Side-chain changes in a minibinder against a bacterial transposase protein

How do you grip a surface that is both greasy and charged? That is the problem posed by our target, a bacterial transposase IS204/IS1001/IS1096/IS1165 zinc-finger domain-containing protein, of which our sequence may be a single domain. The site is mostly helical, with strands and loops alongside, and it mixes leucines and isoleucines with lysines, glutamates and small polar residues. A binder has to cover the hydrocarbon while accommodating neighbours that are comfortable in water.

Here is the target: MDEFIKLLDKNLEYISHEIIDNIFYIDVISNRKQVTCPFCGTISTKVHSKYVKQFQDLPIQGNKVIIKLTNRKMFCLNETCNHKTFAESFDFLVPKAKKTKRLENEILNLSLNLSSINASKYLSEKVAKVSKSTICNLLKKKK

And here is our starting minibinder, 92 residues long: GDEEMLAEIMAMNFKEGLIVVNEMIKMETAEAVANNRSGRKDHQWYLRALKALREKAKRAGNKQDVRDAEESIRILQTIMMLLSDMPDDDNQ

Co-folded model of the target and the binder:
Amino acid sequence: MDEFIKLLDKNLEYISHEIIDNIFYIDVISNRKQVTCPFCGTISTKVHSKYVKQFQDLPIQGNKVIIKLTNRKMFCLNETCNHKTFAESFDFLVPKAKKTKRLENEILNLSLNLSSINASKYLSEKVAKVSKSTICNLLKKKK
Amino acid sequence: GDEEMLAEIMAMNFKEGLIVVNEMIKMETAEAVANNRSGRKDHQWYLRALKALREKAKRAGNKQDVRDAEESIRILQTIMMLLSDMPDDDNQ
Repeated sequence: MDEFIKLLDKNLEYISHEIIDNIFYIDVISNRKQVTCPFCGTISTKVHSKYVKQFQDLPIQGNKVIIKLTNRKMFCLNETCNHKTFAESFDFLVPKAKKTKRLENEILNLSLNLSSINASKYLSEKVAKVSKSTICNLLKKKK
Repeated sequence: GDEEMLAEIMAMNFKEGLIVVNEMIKMETAEAVANNRSGRKDHQWYLRALKALREKAKRAGNKQDVRDAEESIRILQTIMMLLSDMPDDDNQ
């Protein structure tokens, strides 16, 4: 479990998990000692407050995964910064996103496999390529 | 409507129909991901369309076409499972 979380981000630490209705709920914390203010670049070591963020990550053995991150709001230690506090952020998660970047990428990669099926059909069968306007018109009719 | 659109797809040859449905799935999945939505209603319709294409390929005896439709079904079902916890588009 800890190795699964470290693959998401080395700065996360696994605490515990539980399985409810075939969903893994994994509790994690940040182990960073120093957090850079995104507005001024000054390093902070002082925590203002903590809060729980929930987001979905890649499944484990067919079970959905919900990460419960105890995230931190930090004080900016630069008195000239326009911001008194900032939320700790991570590269694996776009702000306000409900899915990790790796999960979104997996979903989009799965949809790209449909394009591989199409390319095989087009090349091997020499079928006339279906136009983008035909697809767009069908989508409009569906709506 | 939906029945007319399915009829248009089924009137295409199998390869064209599969290409159209796969591209519609790809476009709608990207939209669902970008909007934090499940896409469930649209995906359920595409799943029905793919199953109809599979049965058409079975009746034609084309084993490779059956395998291609089944691969599309498998991919779509996985996408649907990964998106199942997102909100549906609306209450309509």

The binder's second and fourth helices supply most of the interface, meeting the target's helical stretch from L103 to E125. Its first and third helices reach the target's far end, around K141 and K142. We make each change on the running best, which at first is the starting design. All the structures and binding effects here come from computation, not measurement.

Variant 1. For L82I, predicted binding to the target is steady. In the binder's fourth helix, L82 lies against the target's P59, L103 and I107 and makes a backbone hydrogen bond with Q56. Isoleucine keeps all of this except P59, which the binder's M81 now touches. An equally large side chain with different branching seems acceptable, and we stay with the starting design.

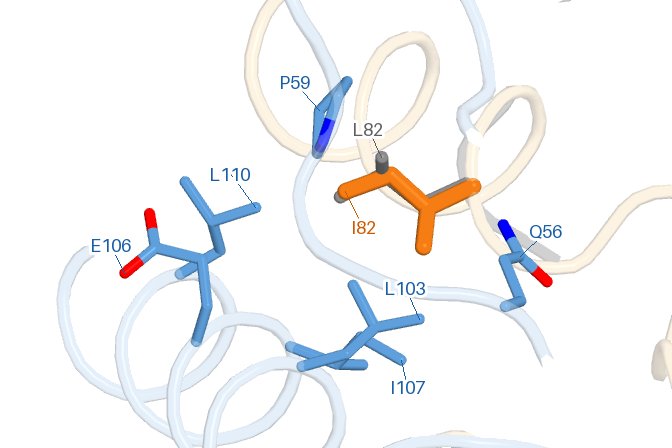
L82I beside the target's Q56, P59, L103 and I107, with the old side chain in gray, the new one in orange and target residues in blue. Dashes in these pictures mark polar contacts in a single prediction; the text counts only contacts that most of the models share.

Variant 2. The L82V variant's affinity for the target is estimated to be lower than that of the running best. Valine is a carbon smaller than leucine or isoleucine, so it may fall short of the target's L103 and I107. That is only a guess, because this complex cannot be modelled reliably enough to read its contacts. We keep the leucine.

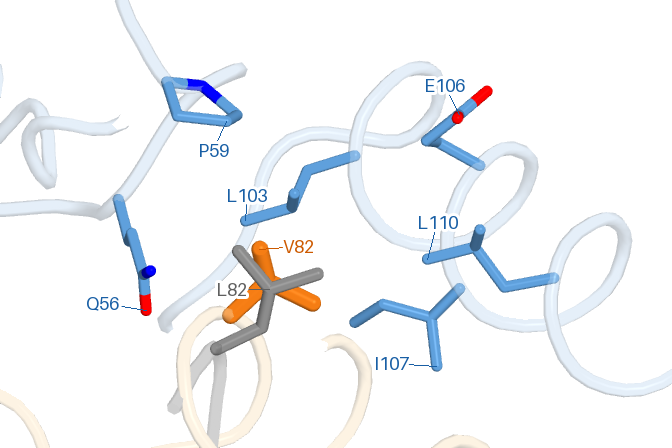
L82V with the target's P59, L103 and I107.

Variant 3. If we apply K15A to the binder, binding is predicted to go up sharply. K15, in the second helix, rests against the target's K121 and E125, which puts its positive charge close to that of K121. Alanine still touches both, and the binder's F14 and I19 now reach K121, with I19 also meeting the target's Y122. Removing the repulsion probably lets this part of the helix settle in. This becomes the running best.

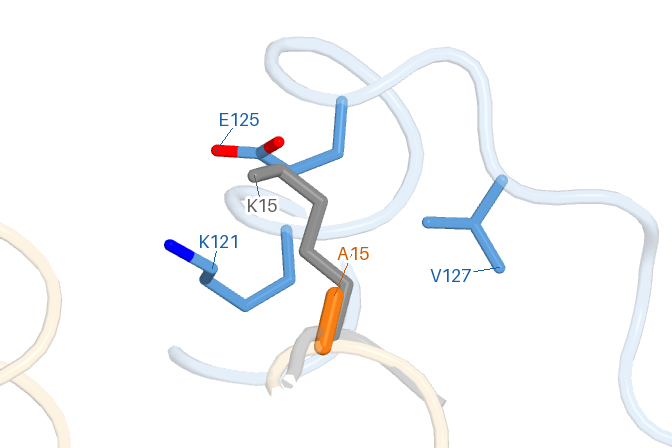
K15A with the target's K121, E125 and V127.

Variant 4. After F14R, modelled binding of the target remains comparable. The binder's phenylalanine leans on the target's K121, whereas arginine forms a salt bridge with E125, and the binder's L18 takes up contact with K121. It looks like an even trade, and we do not carry it forward.

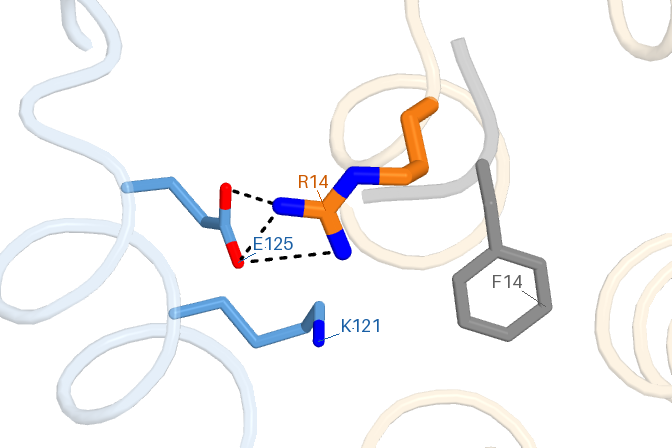
F14R near the target's K121 and E125.

Variant 5. I79A weakens predicted binding. From the binder's fourth helix, isoleucine sits against the target's L110 and S111, while alanine only grazes L110. The likely cost is a gap where hydrocarbon used to be buried, so I79 stays.

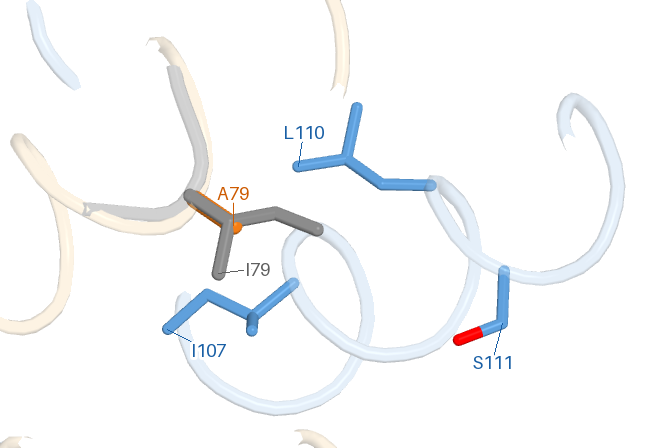
I79A facing the target's I107, L110 and S111.

Variant 6. For A15S, computed binding holds steady. Serine keeps alanine's contact with the target's K121 but not with E125, and the binder's I19 loses its backbone hydrogen bond to the target's N118. Since both small, neutral residues do about equally well, the earlier gain probably comes from removing lysine more than from anything special about alanine. We keep A15.

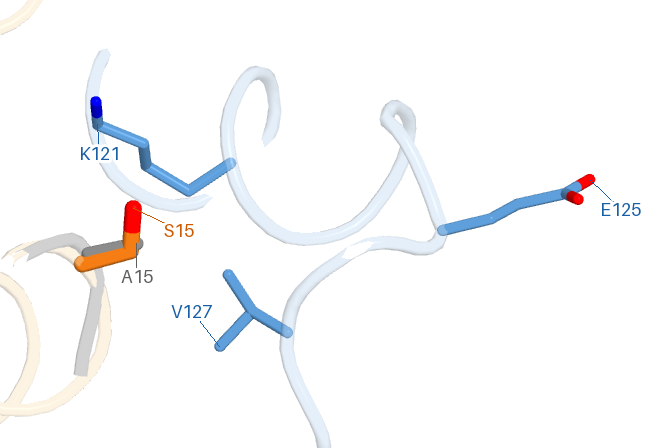
A15S with the target's K121, E125 and V127.

Variant 7. The D85W variant's affinity is estimated to be higher than that of the running best. In the loop after the binder's fourth helix, aspartate forms a salt bridge with the target's K64. Tryptophan gives that up and lies against Q56 and I66 on the target's strands. Elsewhere, the binder's V33 gains a backbone hydrogen bond to the target's K99 and loses touch with L108. A broad ring covering this surface may be worth more than an ion pair competing with water. We carry D85W forward alongside K15A.

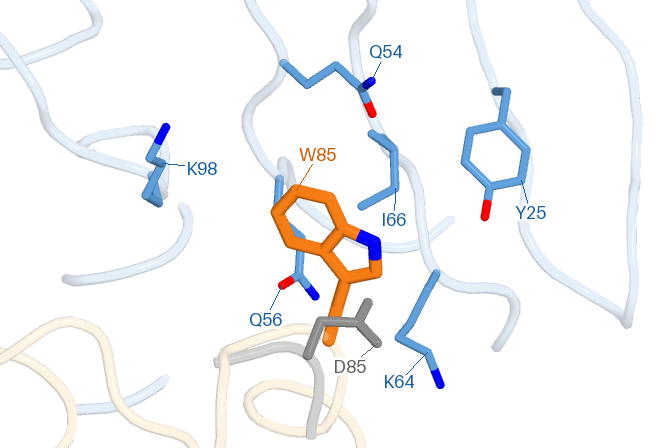
D85W among the target's Q54, Q56, K64 and I66.

Variant 8. If we apply M5Q, binding is expected to stay flat. Methionine in the binder's first helix touches the target's L138 and K142. Glutamine instead hydrogen-bonds to the target's backbone at L138, K141 and K142 and lies along those lysines. The new bonds may only repay the cost of taking an amide out of water, and M5 stays.

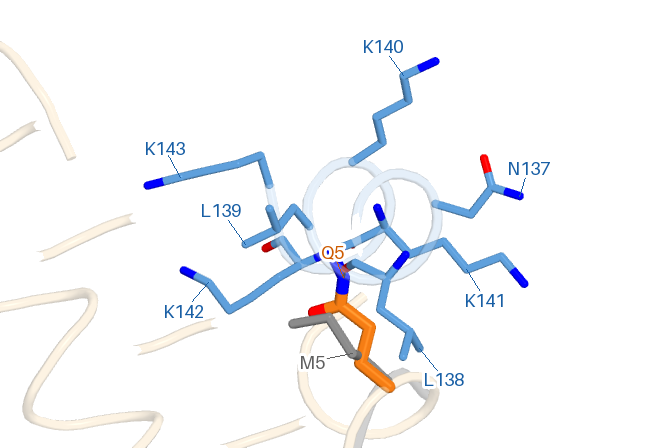
M5Q beside the target's L138, K141 and K142.

Variant 9. I79F is predicted to weaken binding. In the running best, I79 touches the target's L110, and phenylalanine reaches I107 and S111 as well. But the binder's K26 loses contact with S111, and its V33 loses the hydrogen bond to the target's K99. The ring may be nudging the second helix aside. With alanine also worse, this position seems to suit a medium-sized side chain, and we keep isoleucine.

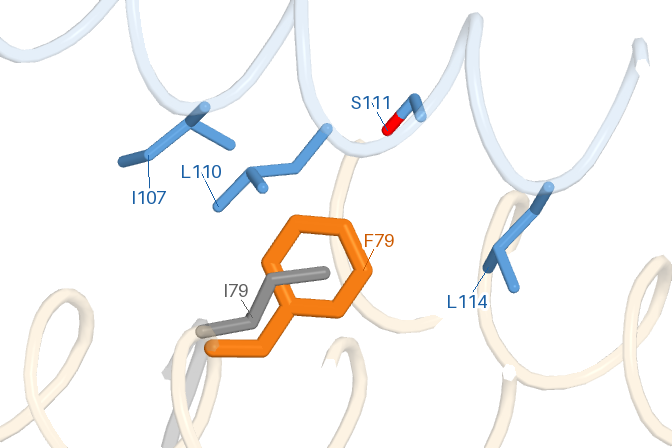
I79F with the target's I107, L110, S111 and L114.

Variant 10. After N22M, modelled binding deteriorates severely. N22, in the binder's second helix, touches the target's L114 and N118 and hydrogen-bonds to N118. Methionine touches both and adds I117, but that bond disappears, as do those from the binder's V33 and N36 to the target's K99. Covering the N118 amide with a nonpolar side chain may be costly, although we cannot separate that from the more distant losses. We keep asparagine.

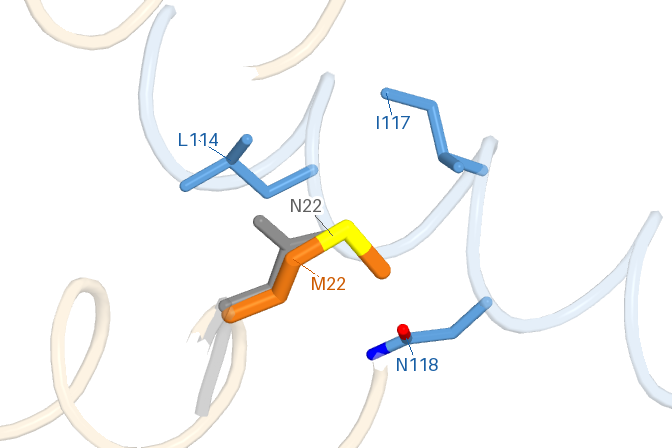
N22M facing the target's L114, I117 and N118.

Variant 11. For L82M, predicted binding is lower. Methionine retains leucine's contacts and extends to the target's E106 and L110. Meanwhile, the binder's V33 and N36 lose their hydrogen bonds to the target's K99, and its M86 leaves the target's Q56. Taken with isoleucine and valine, this suggests a space suited to a branched side chain of leucine's size, so L82 remains.

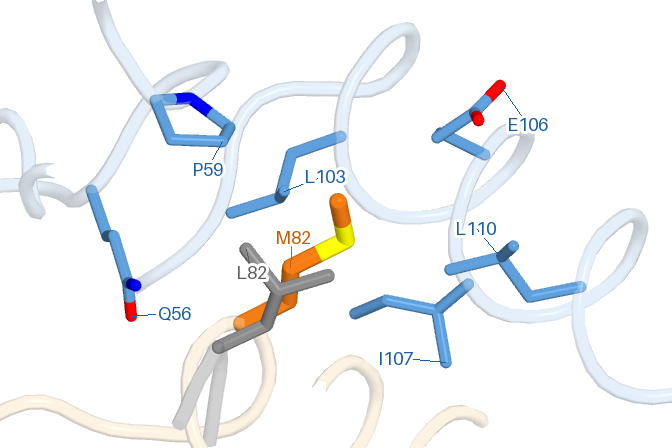
L82M among the target's P59, L103, E106, I107 and L110.

Variant 12. The Y46N variant's affinity is estimated to be close to that of the running best. Tyrosine in the binder's third helix rests on the target's K142, and asparagine hydrogen-bonds to it instead. Other contacts come and go, including a new backbone hydrogen bond from the binder's D42 to the same lysine. Either way of meeting K142 appears workable, and we keep tyrosine.

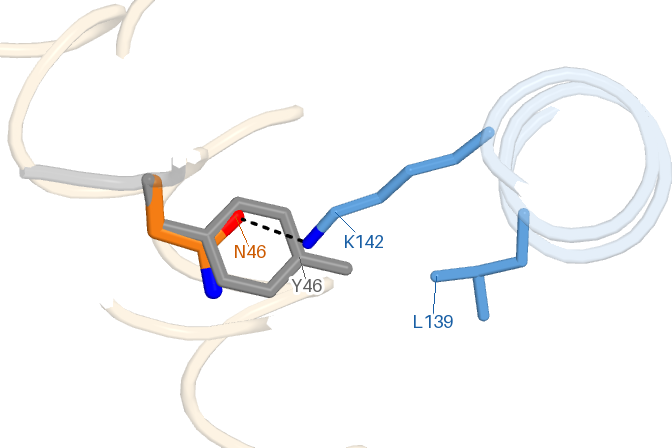
Y46N near the target's L139 and K142.

Variant 13. If we apply L83V, binding is predicted to go down. Near the end of the binder's fourth helix, both leucine and valine touch the target's I107, so the direct contact does not explain the drop. However, the binder's V33 and N36 lose their hydrogen bonds to the target's K99, and its M86 loses the target's Q56. Leucine's extra reach may support that surrounding arrangement, and it stays.

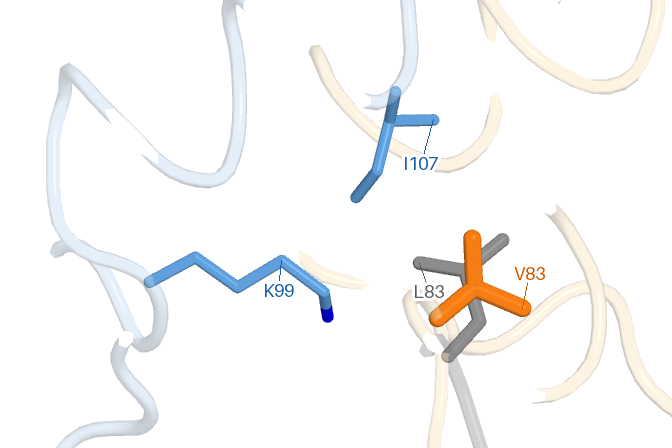
L83V with the target's K99 and I107.

Variant 14. After I75V, computed binding remains comparable. I75, in the binder's fourth helix, meets the target's L110, N113 and L114. Valine lets go of N113 but holds both leucines, which suggests that they are the partners that matter. The running best is unchanged.

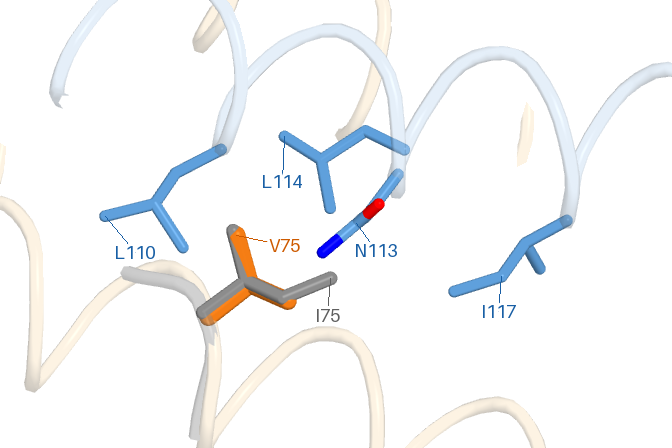
I75V facing the target's L110, N113 and L114.

Variant 15. D42E has essentially no effect on predicted binding. Aspartate in the binder's third helix forms a salt bridge with the target's K142, while the longer glutamate hardly brushes it. That ion pair, near the end of the target chain, probably contributes little. We leave D42 in place.

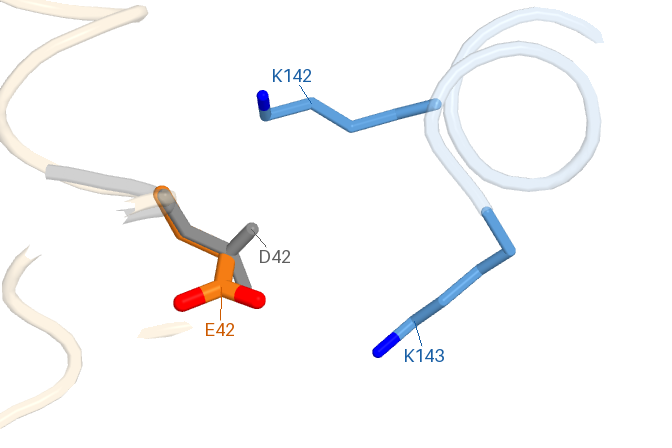
D42E beside the target's K142 and K143.

Variant 16. For E71Y, modelled binding is steady. Glutamate in the binder's fourth helix lies against the target's I117, and so does tyrosine. The ring finds no additional partner, which may be why its larger nonpolar surface earns nothing. We keep E71.

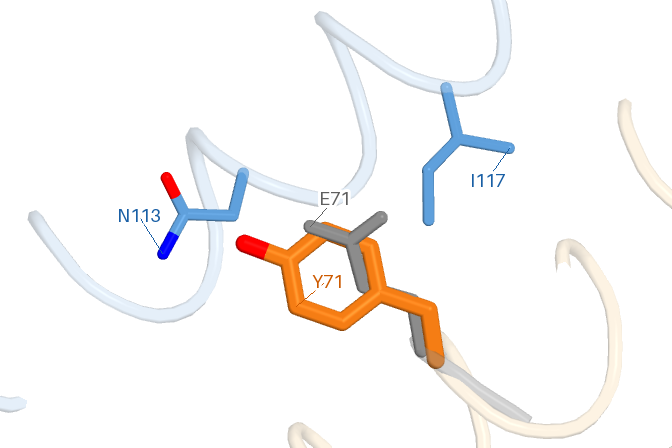
E71Y near the target's N113 and I117.

Variant 17. The I75M variant's affinity is estimated to be lower than that of the running best. Methionine keeps the target's N113 and L114 but loses L110. Recall that valine keeps L110 and gives up N113 at no apparent cost. A compact, branched side chain seems better able to hold both target leucines than a flexible one, and I75 stays.

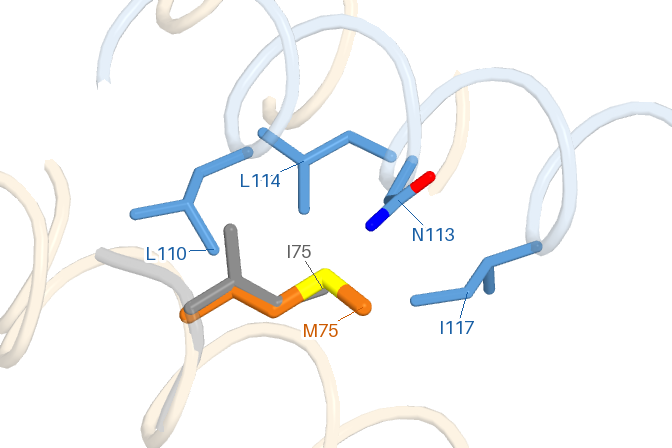
I75M with the target's L110, N113 and L114.

Variant 18. If we apply I19Y, binding is expected to stay flat. I19, in the binder's second helix, touches the target's N118, K121, Y122 and V130, with a backbone hydrogen bond to N118. Tyrosine exchanges these for the target's A128 and S131. The binder's E23 gains a hydrogen bond to the target's S115, while the binder's N22 loses its bond to N118. The gains may offset the losses, and the result cautions us against blaming the N22M drop on that bond alone. We keep I19.

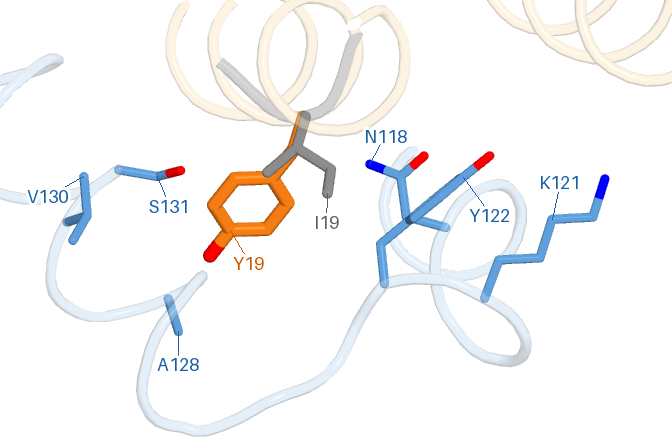
I19Y among the target's N118, Y122, A128, V130 and S131.

The best design overall, then, is K15A+D85W, and it is predicted to bind far better than the starting design, with an interface that is modelled with confidence.

Here is its sequence: GDEEMLAEIMAMNFAEGLIVVNEMIKMETAEAVANNRSGRKDHQWYLRALKALREKAKRAGNKQDVRDAEESIRILQTIMMLLSWMPDDDNQ

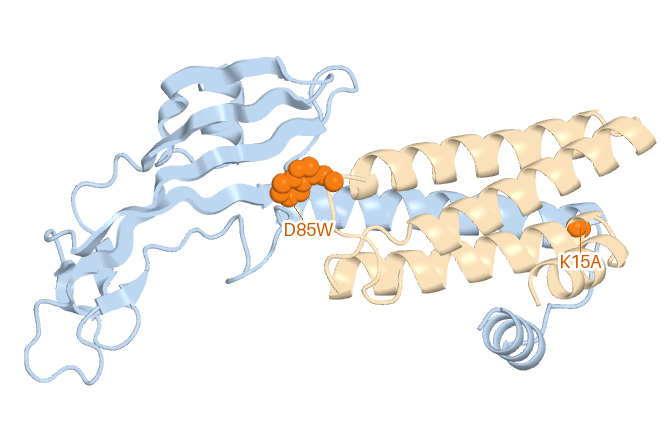
The whole final complex, with the target in pale blue, the binder in pale orange and the side chains changed by K15A+D85W as orange spheres.

So what does this target want from a binder? Along its hydrophobic stretch of L103, I107, L110 and L114, the predictions favor branched aliphatic side chains of closely matched size. On the binder, that means isoleucine or valine at 75, isoleucine at 79, leucine or isoleucine at 82, and leucine at 83. They also favor asparagine at binder position 22, facing the target's N118, a small neutral residue at 15, beside the target's K121, and tryptophan at 85, over the target's Q56 and I66. Binder positions 5, 14, 19, 42, 46 and 71 each tolerate the one alternative tried.

The predictions argue against a positive charge at binder position 15, against methionine at 22, 75 or 82, and against shrinking 79, 82 or 83 or putting a bulky ring at 79. Touching more of the target is not enough to raise predicted affinity, and the favored side chains appear to be those whose size, shape and charge suit the surface they face.